The target was the acetolactate synthase small subunit from Bacteroidota.

Target sequence: MKEKRFKLSVFTENMPGMLSRITIIFTRRKINIESLNVSESEVKGISRFKIVVHTSEEQIIKITKQLEKQVDVLKANYYSESDMLLQGLEGTKFSKNTIN

Starting minibinder sequence: SPLKIKLEIDVEEEDGYLIIQIPYTELKEEDEEEEEEEEGKRTVNLPLPKKYDAALKSEILQVGEEMKKAGKSFQDVLLAIAKIIKAH

Co-folded model of the target and the binder:
């Protein structure tokens, strides 16, 4: 299985609850969190989680979809080093629905 | 998680953030019989809780020590810390 380093960006309400839930999601999949940073977003009450993990693209796609189903999650995106190089254009994936 | 906590957790406050550093060890699966431990540190940065005080800091450190003694993983500790912050 080919594993790569991914950066996941998640905008959420309920930061303390989502910190727990995100940790559980990765733990149940046996994926180690390399780093986790939470900051306040530009919108009051909305936090941004920046999570770095090393996993397969299949797994990060599933995780991203799982996160978007959470009631407290407003938006979830992922990027890989390869994807960032290939995608030079920020935001294109949302408008084209190119995620398999 | 294969990351085991071996050393004390460090908790500091900086610029409105709570910075938690969790030392760990990891055994590499290299198909070698004598593979050595690899040491590292994971960092978690959170907004400073509204009621962050010495008692909350002590509780986080105590949980870290207890879970180290129990051989718990980095993410078990992270989950425990998240619950402490939520309850406070």
């Amino acid at each position: 299985m080919k594993e790569k380093r991914f950066k996941l960006s998640v905008f959420t309400e309920n930061m303390p609850g989502m910190l727990s839930r995100i940790t559980i999601i990765f733990t149940r999949r046996k994926i180690n969190i390399e780093s986790l940073n939470v900051s306040e977003s530009e919108v009051k009450g909305i936090s941004r989680f920046k999570i770095v993990v090393h996993t397969s693209e299949e797994q990060i796609i599933k995780i991203t979809k799982q996160l978007e189903k959470q009631v407290d999650v407003l938006k979830a995106n992922y990027y890989s080093e390869s994807d960032m190089l290939l995608q030079g254009l920020e935001g294109t994936k949302f408008s084209k629905n190119t995620i398999n | 998680s294969p990351l085991k906590i071996k050393l004390e957790i460090d908790v500091e406050e900086e610029d409105g953030y709570l910075i938690i550093q969790i030392p760990y060890t990891e055994l590499k699966e290299e198909d070698e019989e004598e593979e050595e431990e690899e040491e590292g540190k994971r960092t978690v940065n959170l907004p400073l809780p509204k009621k962050y005080d010495a008692a909350l800091k002590s509780e986080i450190l105590q949980v870290g020590e207890e879970m180290k003694k129990a051989g718990k993983s980095f993410q078990d500790v992270l989950l425990a810390i998240a619950k402490i912050i939520k309850a406070h």

All structures and binding outcomes here were computed, and none was measured.

Carrying tyrosine 17 to leucine and leucine 78 to glutamine, the first variant was predicted to attach less firmly than the starting binder. Neither could be placed reliably on the target, so contacts offered no explanation. The starting design remained the parent sequence.

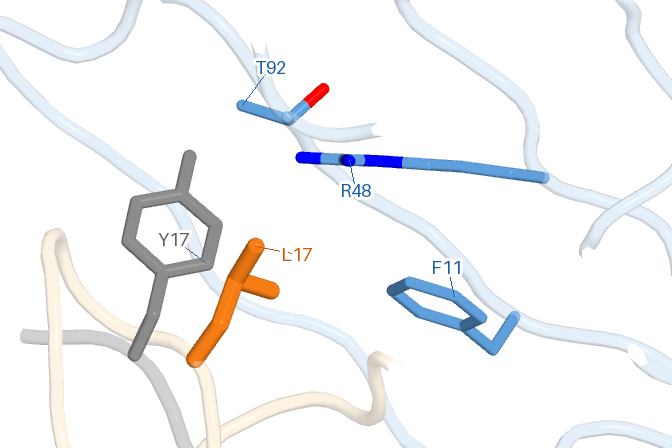
Tyrosine 17 to leucine near target Phe11, Arg48 and Thr92, with the old binder laid onto the new pose, the old side chain gray, the new one orange and target residues blue. In every panel, a dashed line is a polar contact in that particular model; the description keeps to bonds found in a majority of the models.

Valine 44 to leucine, in the binder's third strand, and lysine 86 to methionine, in its third helix, likely disfavored complex formation. The first added bulk and the second removed a charge, but the binder's position stayed uncertain. Both were dropped.

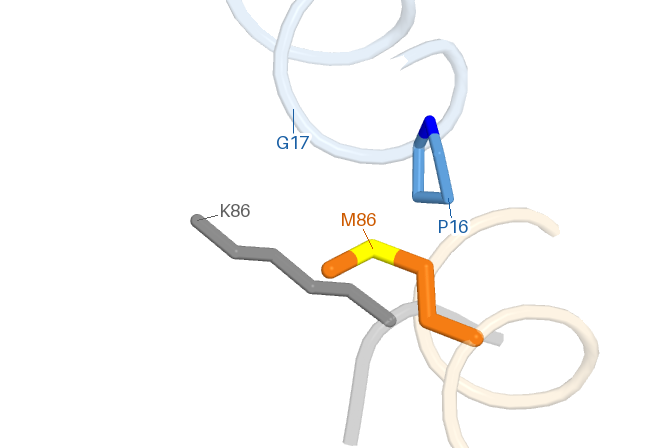
Lysine 86 to methionine beside target Pro16 and Gly17.

The model indicated that leucine 46 to lysine with leucine 79 to phenylalanine weakened the interface. Again there was no trustworthy complex in which to trace the effect, and the parent sequence stood.

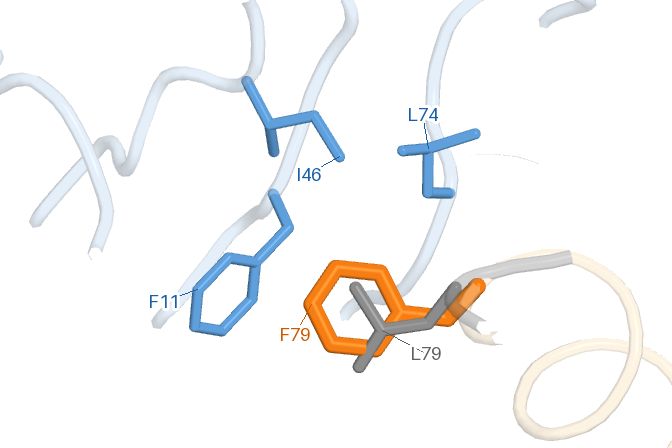
Leucine 79 to phenylalanine near target Phe11, Ile46 and Leu74, with the old binder laid onto the new pose.

When glutamine 75 to asparagine and lysine 86 to glutamate were introduced into the third helix, predicted binding improved. A well-defined complex appeared. Binder Asn75 hydrogen-bonded to the backbone of target Ile31 and Ile33 and lay against Asn32 and Ile33 in the same loop. Binder Glu86 rested on target Gly17 and formed hydrogen bonds with the backbone of Leu19 and Ser20 and with the Ser20 side chain.

A short amide suits exposed loop backbone because it can both donate and accept hydrogen bonds. A carboxylate suits the start of a helix, where backbone NH groups lack partners and lysine could not satisfy them. Either or both may have driven the gain, and this variant became the parent sequence.

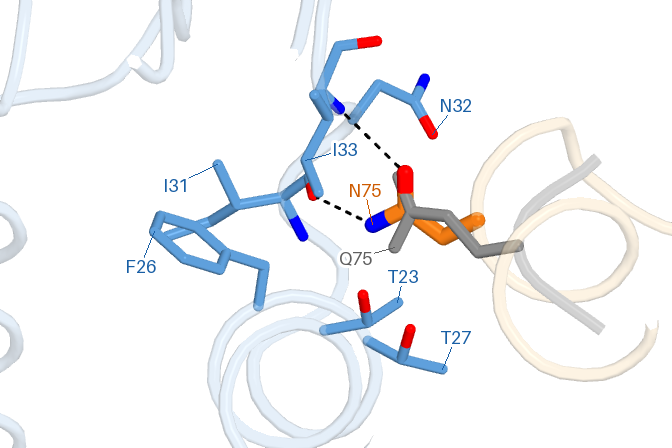
Glutamine 75 to asparagine among target Thr27, Ile31, Asn32 and Ile33.

With asparagine 75 to histidine and glutamate 86 to tyrosine, the binder was expected to hold less firmly. Its placement became uncertain again. The rings probably could not reproduce the amide's bonds to the target loop or the carboxylate's bonds around target Ser20, so Asn75 and Glu86 stayed.

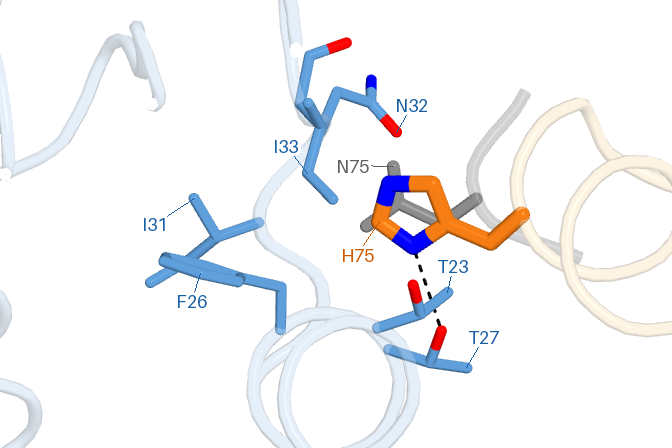
Asparagine 75 to histidine among target Thr27, Ile31, Asn32 and Ile33.

Arginine 42 to lysine together with leucine 79 to isoleucine likely made complex formation less favorable. Binder Arg42 had leaned on target Glu34, and Leu79 on the helical residues Ser20 and Ile24, but the variant had no dependable binding position. Isoleucine branches closer to the backbone and may have fitted that helix less well. Neither substitution was kept.

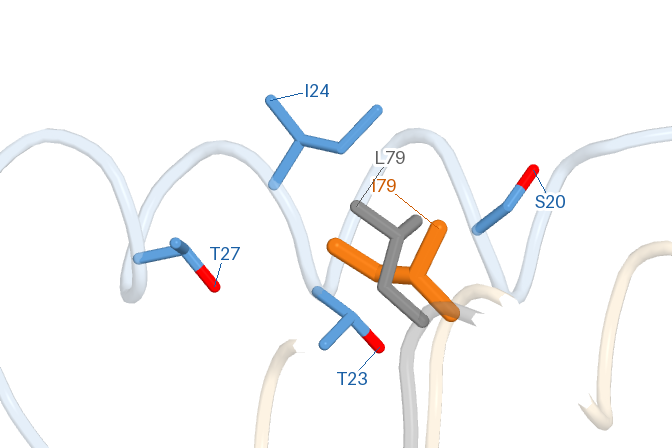
Leucine 79 to isoleucine facing target Ser20, Thr23, Ile24 and Thr27.

In the model, valine 44 to leucine with leucine 79 to glutamate gave a weaker interface, and the complex lost its definition. Binder Val44 had only grazed target Leu36, whereas Leu79 had sat against Ser20 and Ile24. A charge beside the nonpolar Ile24 could have been costly. The parent sequence was unchanged.

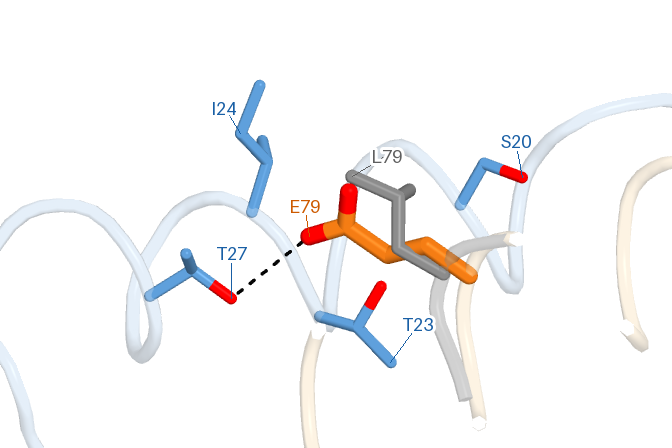
Leucine 79 to glutamate facing target Ser20, Thr23, Ile24 and Thr27.

Introducing threonine 25 to isoleucine and arginine 42 to lysine improved computed binding. Position 25, in the binder's second strand, had no lasting contact with the target in either form, though isoleucine might have steadied the strand. Lys42 kept arginine's contact with target Glu34 and added a hydrogen bond to the backbone of Ile33. Their contributions could not be separated, and both entered the parent sequence.

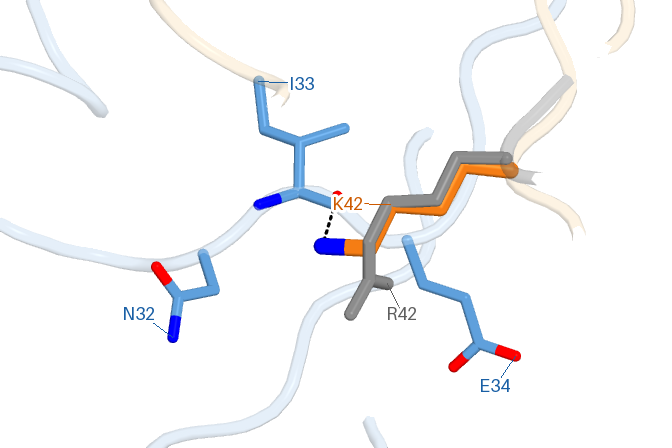
Arginine 42 to lysine beside target Asn32, Ile33 and Glu34.

Bearing glutamate 8 to aspartate and lysine 42 to arginine, the binder was predicted to attach less firmly. Position 8, in the first strand, made no consistent target contact before or after. Arg42 still met target Glu34 but lacked the bond to the Ile33 backbone, a loss that may have outweighed a new contact between binder Leu79 and target Thr23. The variant was set aside.

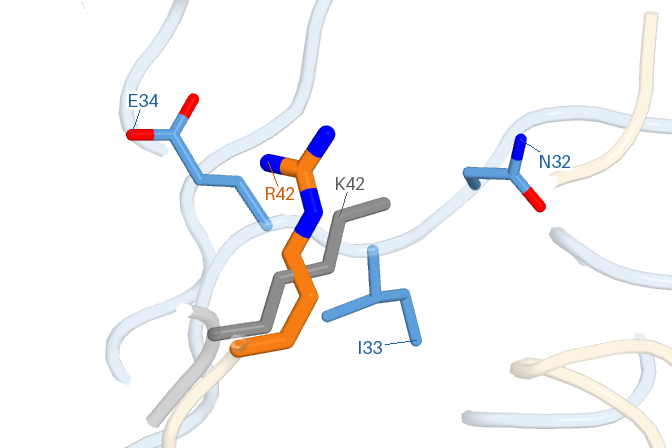
Lysine 42 to arginine beside target Asn32, Ile33 and Glu34.

Leucine 79 to serine plus alanine 82 to isoleucine likely disfavored complex formation strongly. On the binder's third helix, Leu79 had covered target Ser20 and Ile24, and Ala82 had nestled against Leu19 and Ser20. The variant could not be positioned with confidence, perhaps because serine left a gap while isoleucine crowded a close approach between helices. It was discarded.

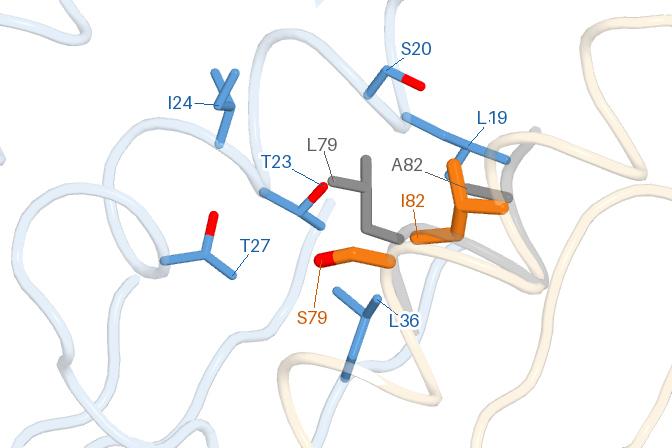
Alanine 82 to isoleucine and leucine 79 to serine near target Leu19, Ser20, Thr23 and Ile24.

According to the model, threonine 43 to asparagine with asparagine 75 to tyrosine greatly weakened the interface, leaving no reliable complex. Binder Thr43 had paired backbone to backbone with target Leu36, and asparagine is less inclined to form strands. Tyrosine was probably too large to reach the backbone of target Ile31 and Ile33 as Asn75 had. The parent sequence was retained.

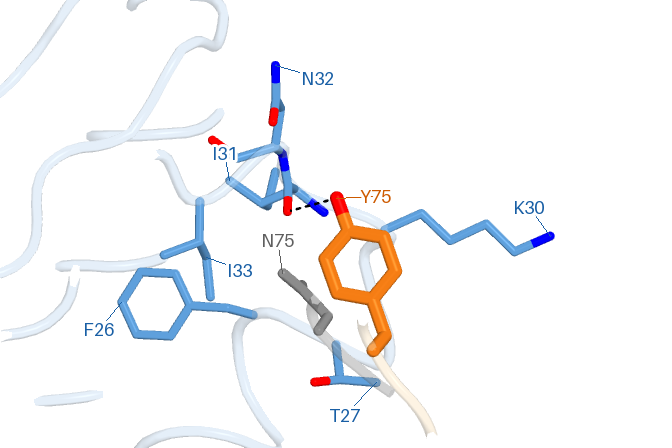
Asparagine 75 to tyrosine among target Thr27, Ile31, Asn32 and Ile33.

Once threonine 43 to valine and leucine 79 to arginine were introduced, predicted binding fell sharply and the arrangement became uncertain. Valine resembles threonine in shape and could in principle have kept the backbone bond to target Leu36. A long, charged arginine against target Ser20 and Ile24 was the more obvious suspect, though it was not tested alone. Both were rejected.

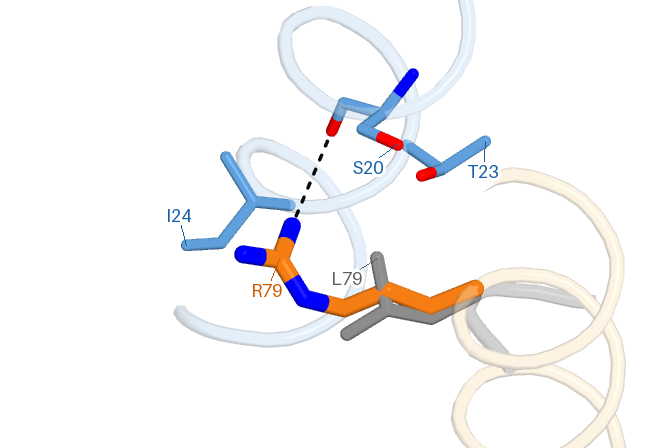
Leucine 79 to arginine facing target Ser20, Thr23 and Ile24.

Carrying tyrosine 17 to threonine and phenylalanine 74 to tyrosine, the binder was expected to attach far less firmly. Binder Tyr17 had lain against target Ser39, and Phe74 against Ile33, but the variant had no settled position. Threonine may have lacked the reach, or the added hydroxyl at 74 may have suited nonpolar surroundings poorly. Neither was carried forward.

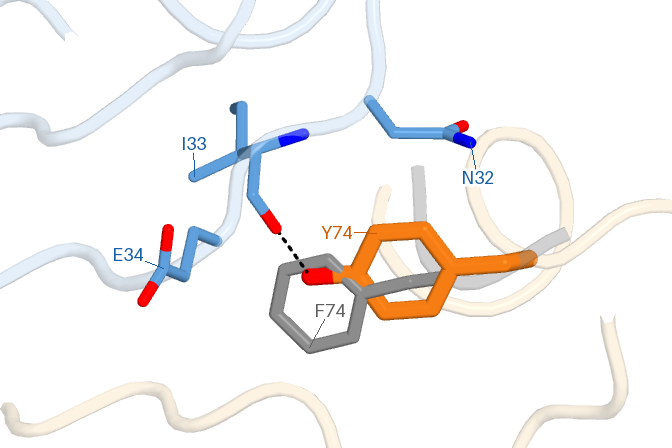
Phenylalanine 74 to tyrosine beside target Asn32, Ile33 and Glu34.

Leucine 46 to alanine combined with aspartate 76 to glutamate likely made complex formation much less favorable, and no clear binding position emerged. Binder Leu46 had bridged target Leu19 and Val38, a hydrophobic patch that alanine would largely leave uncovered. That seemed the likelier cause, since binder Asp76 had only brushed target Thr27. The parent sequence stood.

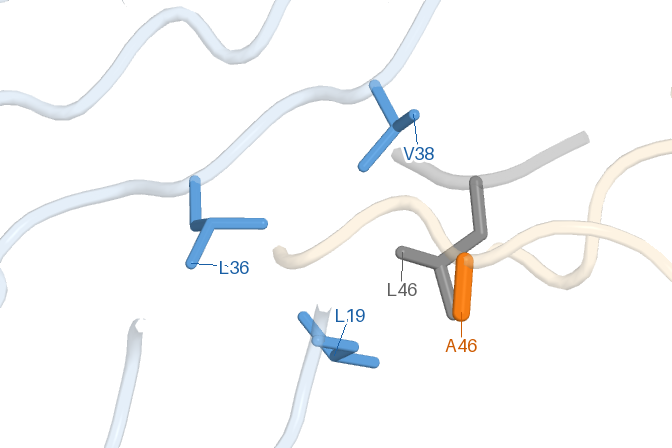
Leucine 46 to alanine facing target Leu19, Leu36 and Val38.

The model found that threonine 43 to isoleucine with alanine 82 to glutamine severely weakened the interface. The complex was too uncertain to show whether the binder's backbone still paired with target Leu36. Isoleucine generally suits strands, whereas glutamine may not have fitted the space alanine had occupied against target Leu19 and Ser20. Both were dropped.

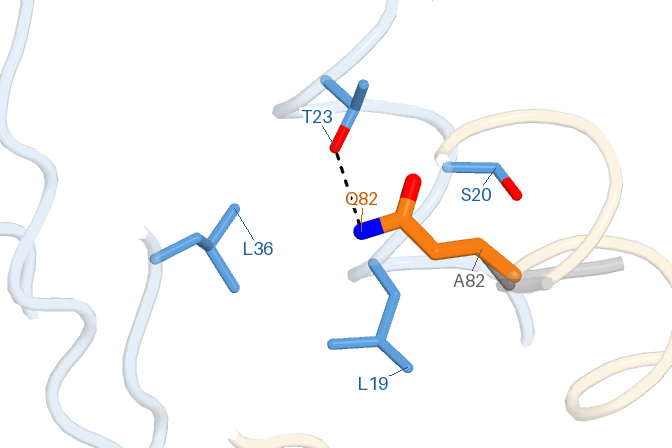
Alanine 82 to glutamine near target Leu19, Ser20, Thr23 and Leu36.

With lysine 4 to arginine and proline 47 to alanine introduced, binding was predicted to improve. Position 4, in the binder's first strand, had no persistent target contact either way. Pro47 had simply rested on target Val38, but Ala47 formed a backbone hydrogen bond with it. Proline has no backbone NH to donate, so replacing it plausibly extended the pairing between strands, although this substitution was not tested separately.

Other contacts shifted too. Binder Tyr17 left target Ser39 and hydrogen-bonded to Glu40, binder Val44 settled against target Leu36, and binder Asn45 went from touching target Asn37 to hydrogen-bonding with it. Binder Lys42 lost its bond to the target's Ile33 backbone. This variant became the parent sequence.

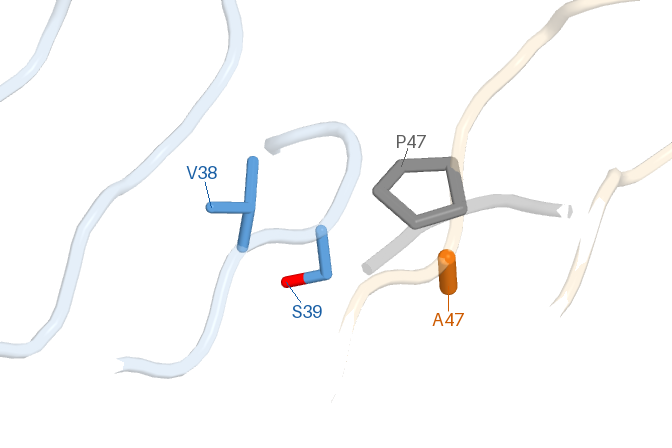
Proline 47 to alanine beside target Val38 and Ser39.

Given lysine 41 to arginine and leucine 48 to arginine, the binder was predicted to hold much less firmly, and its placement became unreliable. Binder Lys41 had scarcely reached target Glu34, but Leu48 had lain against Met15 and Val38. Those nonpolar residues were probably poor neighbors for a charged group. The variant was not kept.

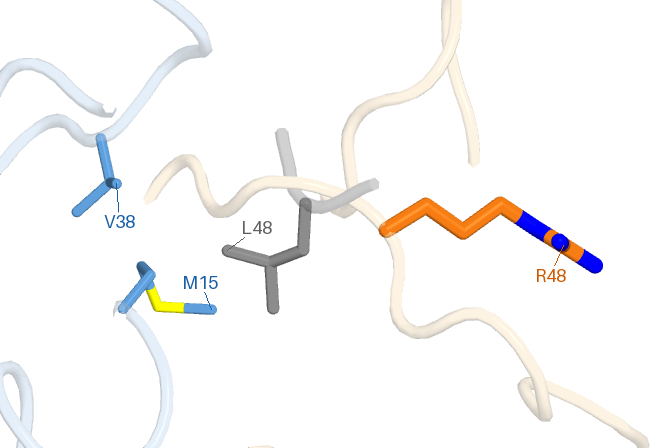
Leucine 48 to arginine near target Met15 and Val38, with the variant laid onto the earlier design's pose.

Valine 44 to threonine alongside glutamate 86 to phenylalanine likely disfavored complex formation heavily, with no credible arrangement remaining. Threonine put a hydroxyl where binder Val44 had met the nonpolar target Leu36. Binder Glu86 had rested on target Pro16 and Gly17 and hydrogen-bonded to Ser20, a bond phenylalanine's ring cannot make. Either change could have hurt, and the parent sequence stayed.

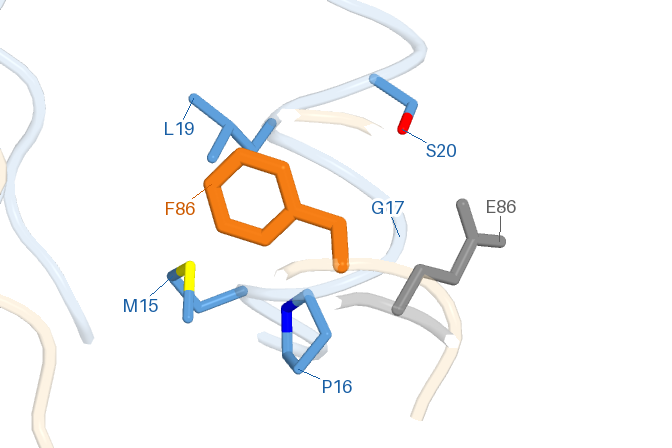
Glutamate 86 to phenylalanine near target Pro16, Gly17 and Ser20, with the variant laid onto the earlier design's pose.

The model indicated that lysine 42 to arginine with phenylalanine 74 to leucine strengthened the interface. Arg42 kept lysine's contact with target Glu34 but not with Ile33, and Leu74 only skimmed Ile33, where phenylalanine had pressed against it. Binder Ala47 gained contact with target Ser39, while binder Leu48 lost target Val38 and binder Leu79 lost target Thr23. These contacts did not readily explain the gain. Lysine's bond to the Ile33 backbone had already gone, which may have made the return to arginine less costly. Both substitutions were kept.

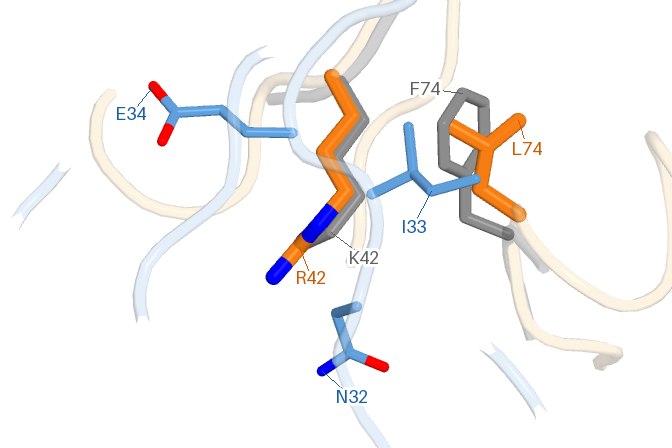
Lysine 42 to arginine and phenylalanine 74 to leucine beside target Asn32, Ile33 and Glu34.

That variant was the best overall, with a confidently modelled interface and far better predicted binding than the start. It carried lysine 4 to arginine, threonine 25 to isoleucine, proline 47 to alanine, phenylalanine 74 to leucine, glutamine 75 to asparagine and lysine 86 to glutamate.

Final sequence: SPLRIKLEIDVEEEDGYLIIQIPYIELKEEDEEEEEEEEGKRTVNLALPKKYDAALKSEILQVGEEMKKAGKSLNDVLLAIAKIIEAH

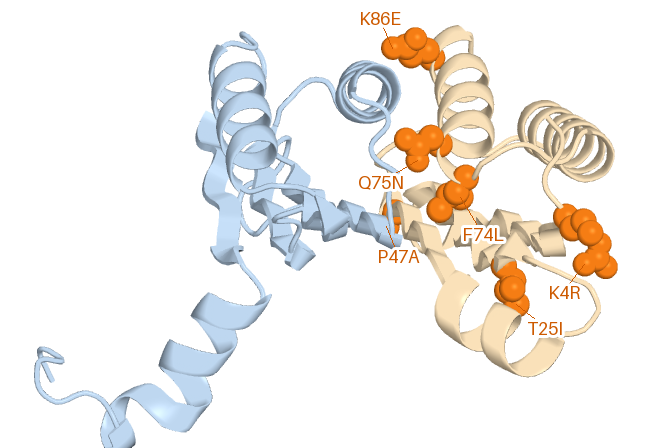
The whole final complex, with the target pale blue, the binder pale orange and side chains that differ from the start as orange spheres.

For this target, the predictions favored a binder strand paired with the backbone of target Glu34, Leu36 and Val38, through binder Thr43, Asn45 and Ala47, with a free backbone NH at 47. Nonpolar side chains lined that strand: Val44 on target Leu36, Leu46 on Leu19 and Val38, and Leu48 on Met15. Polar contacts completed it, with binder Asn45 bonding to target Asn37, binder Tyr17 bonding to target Glu40, and either arginine or lysine at 42 beside target Glu34.

They also favored a binder helix with leucines at 78 and 79 and a small alanine at 82, together covering target Leu19, Ser20, Thr23 and Ile24. One end called for a short amide, Asn75, bonding to target Thr27 and the backbone of Ile31 and Ile33. The other called for a carboxylate, Glu86, near target Pro16, Gly17 and Ser20.

Because substitutions came in pairs, the cautions for single positions are inferences. The predictions argued against rings at binder positions 75 and 86, extra bulk at 82, proline at 47, replacing Thr43 or Val44, and shrinking, reshaping or charging the leucines that met the target.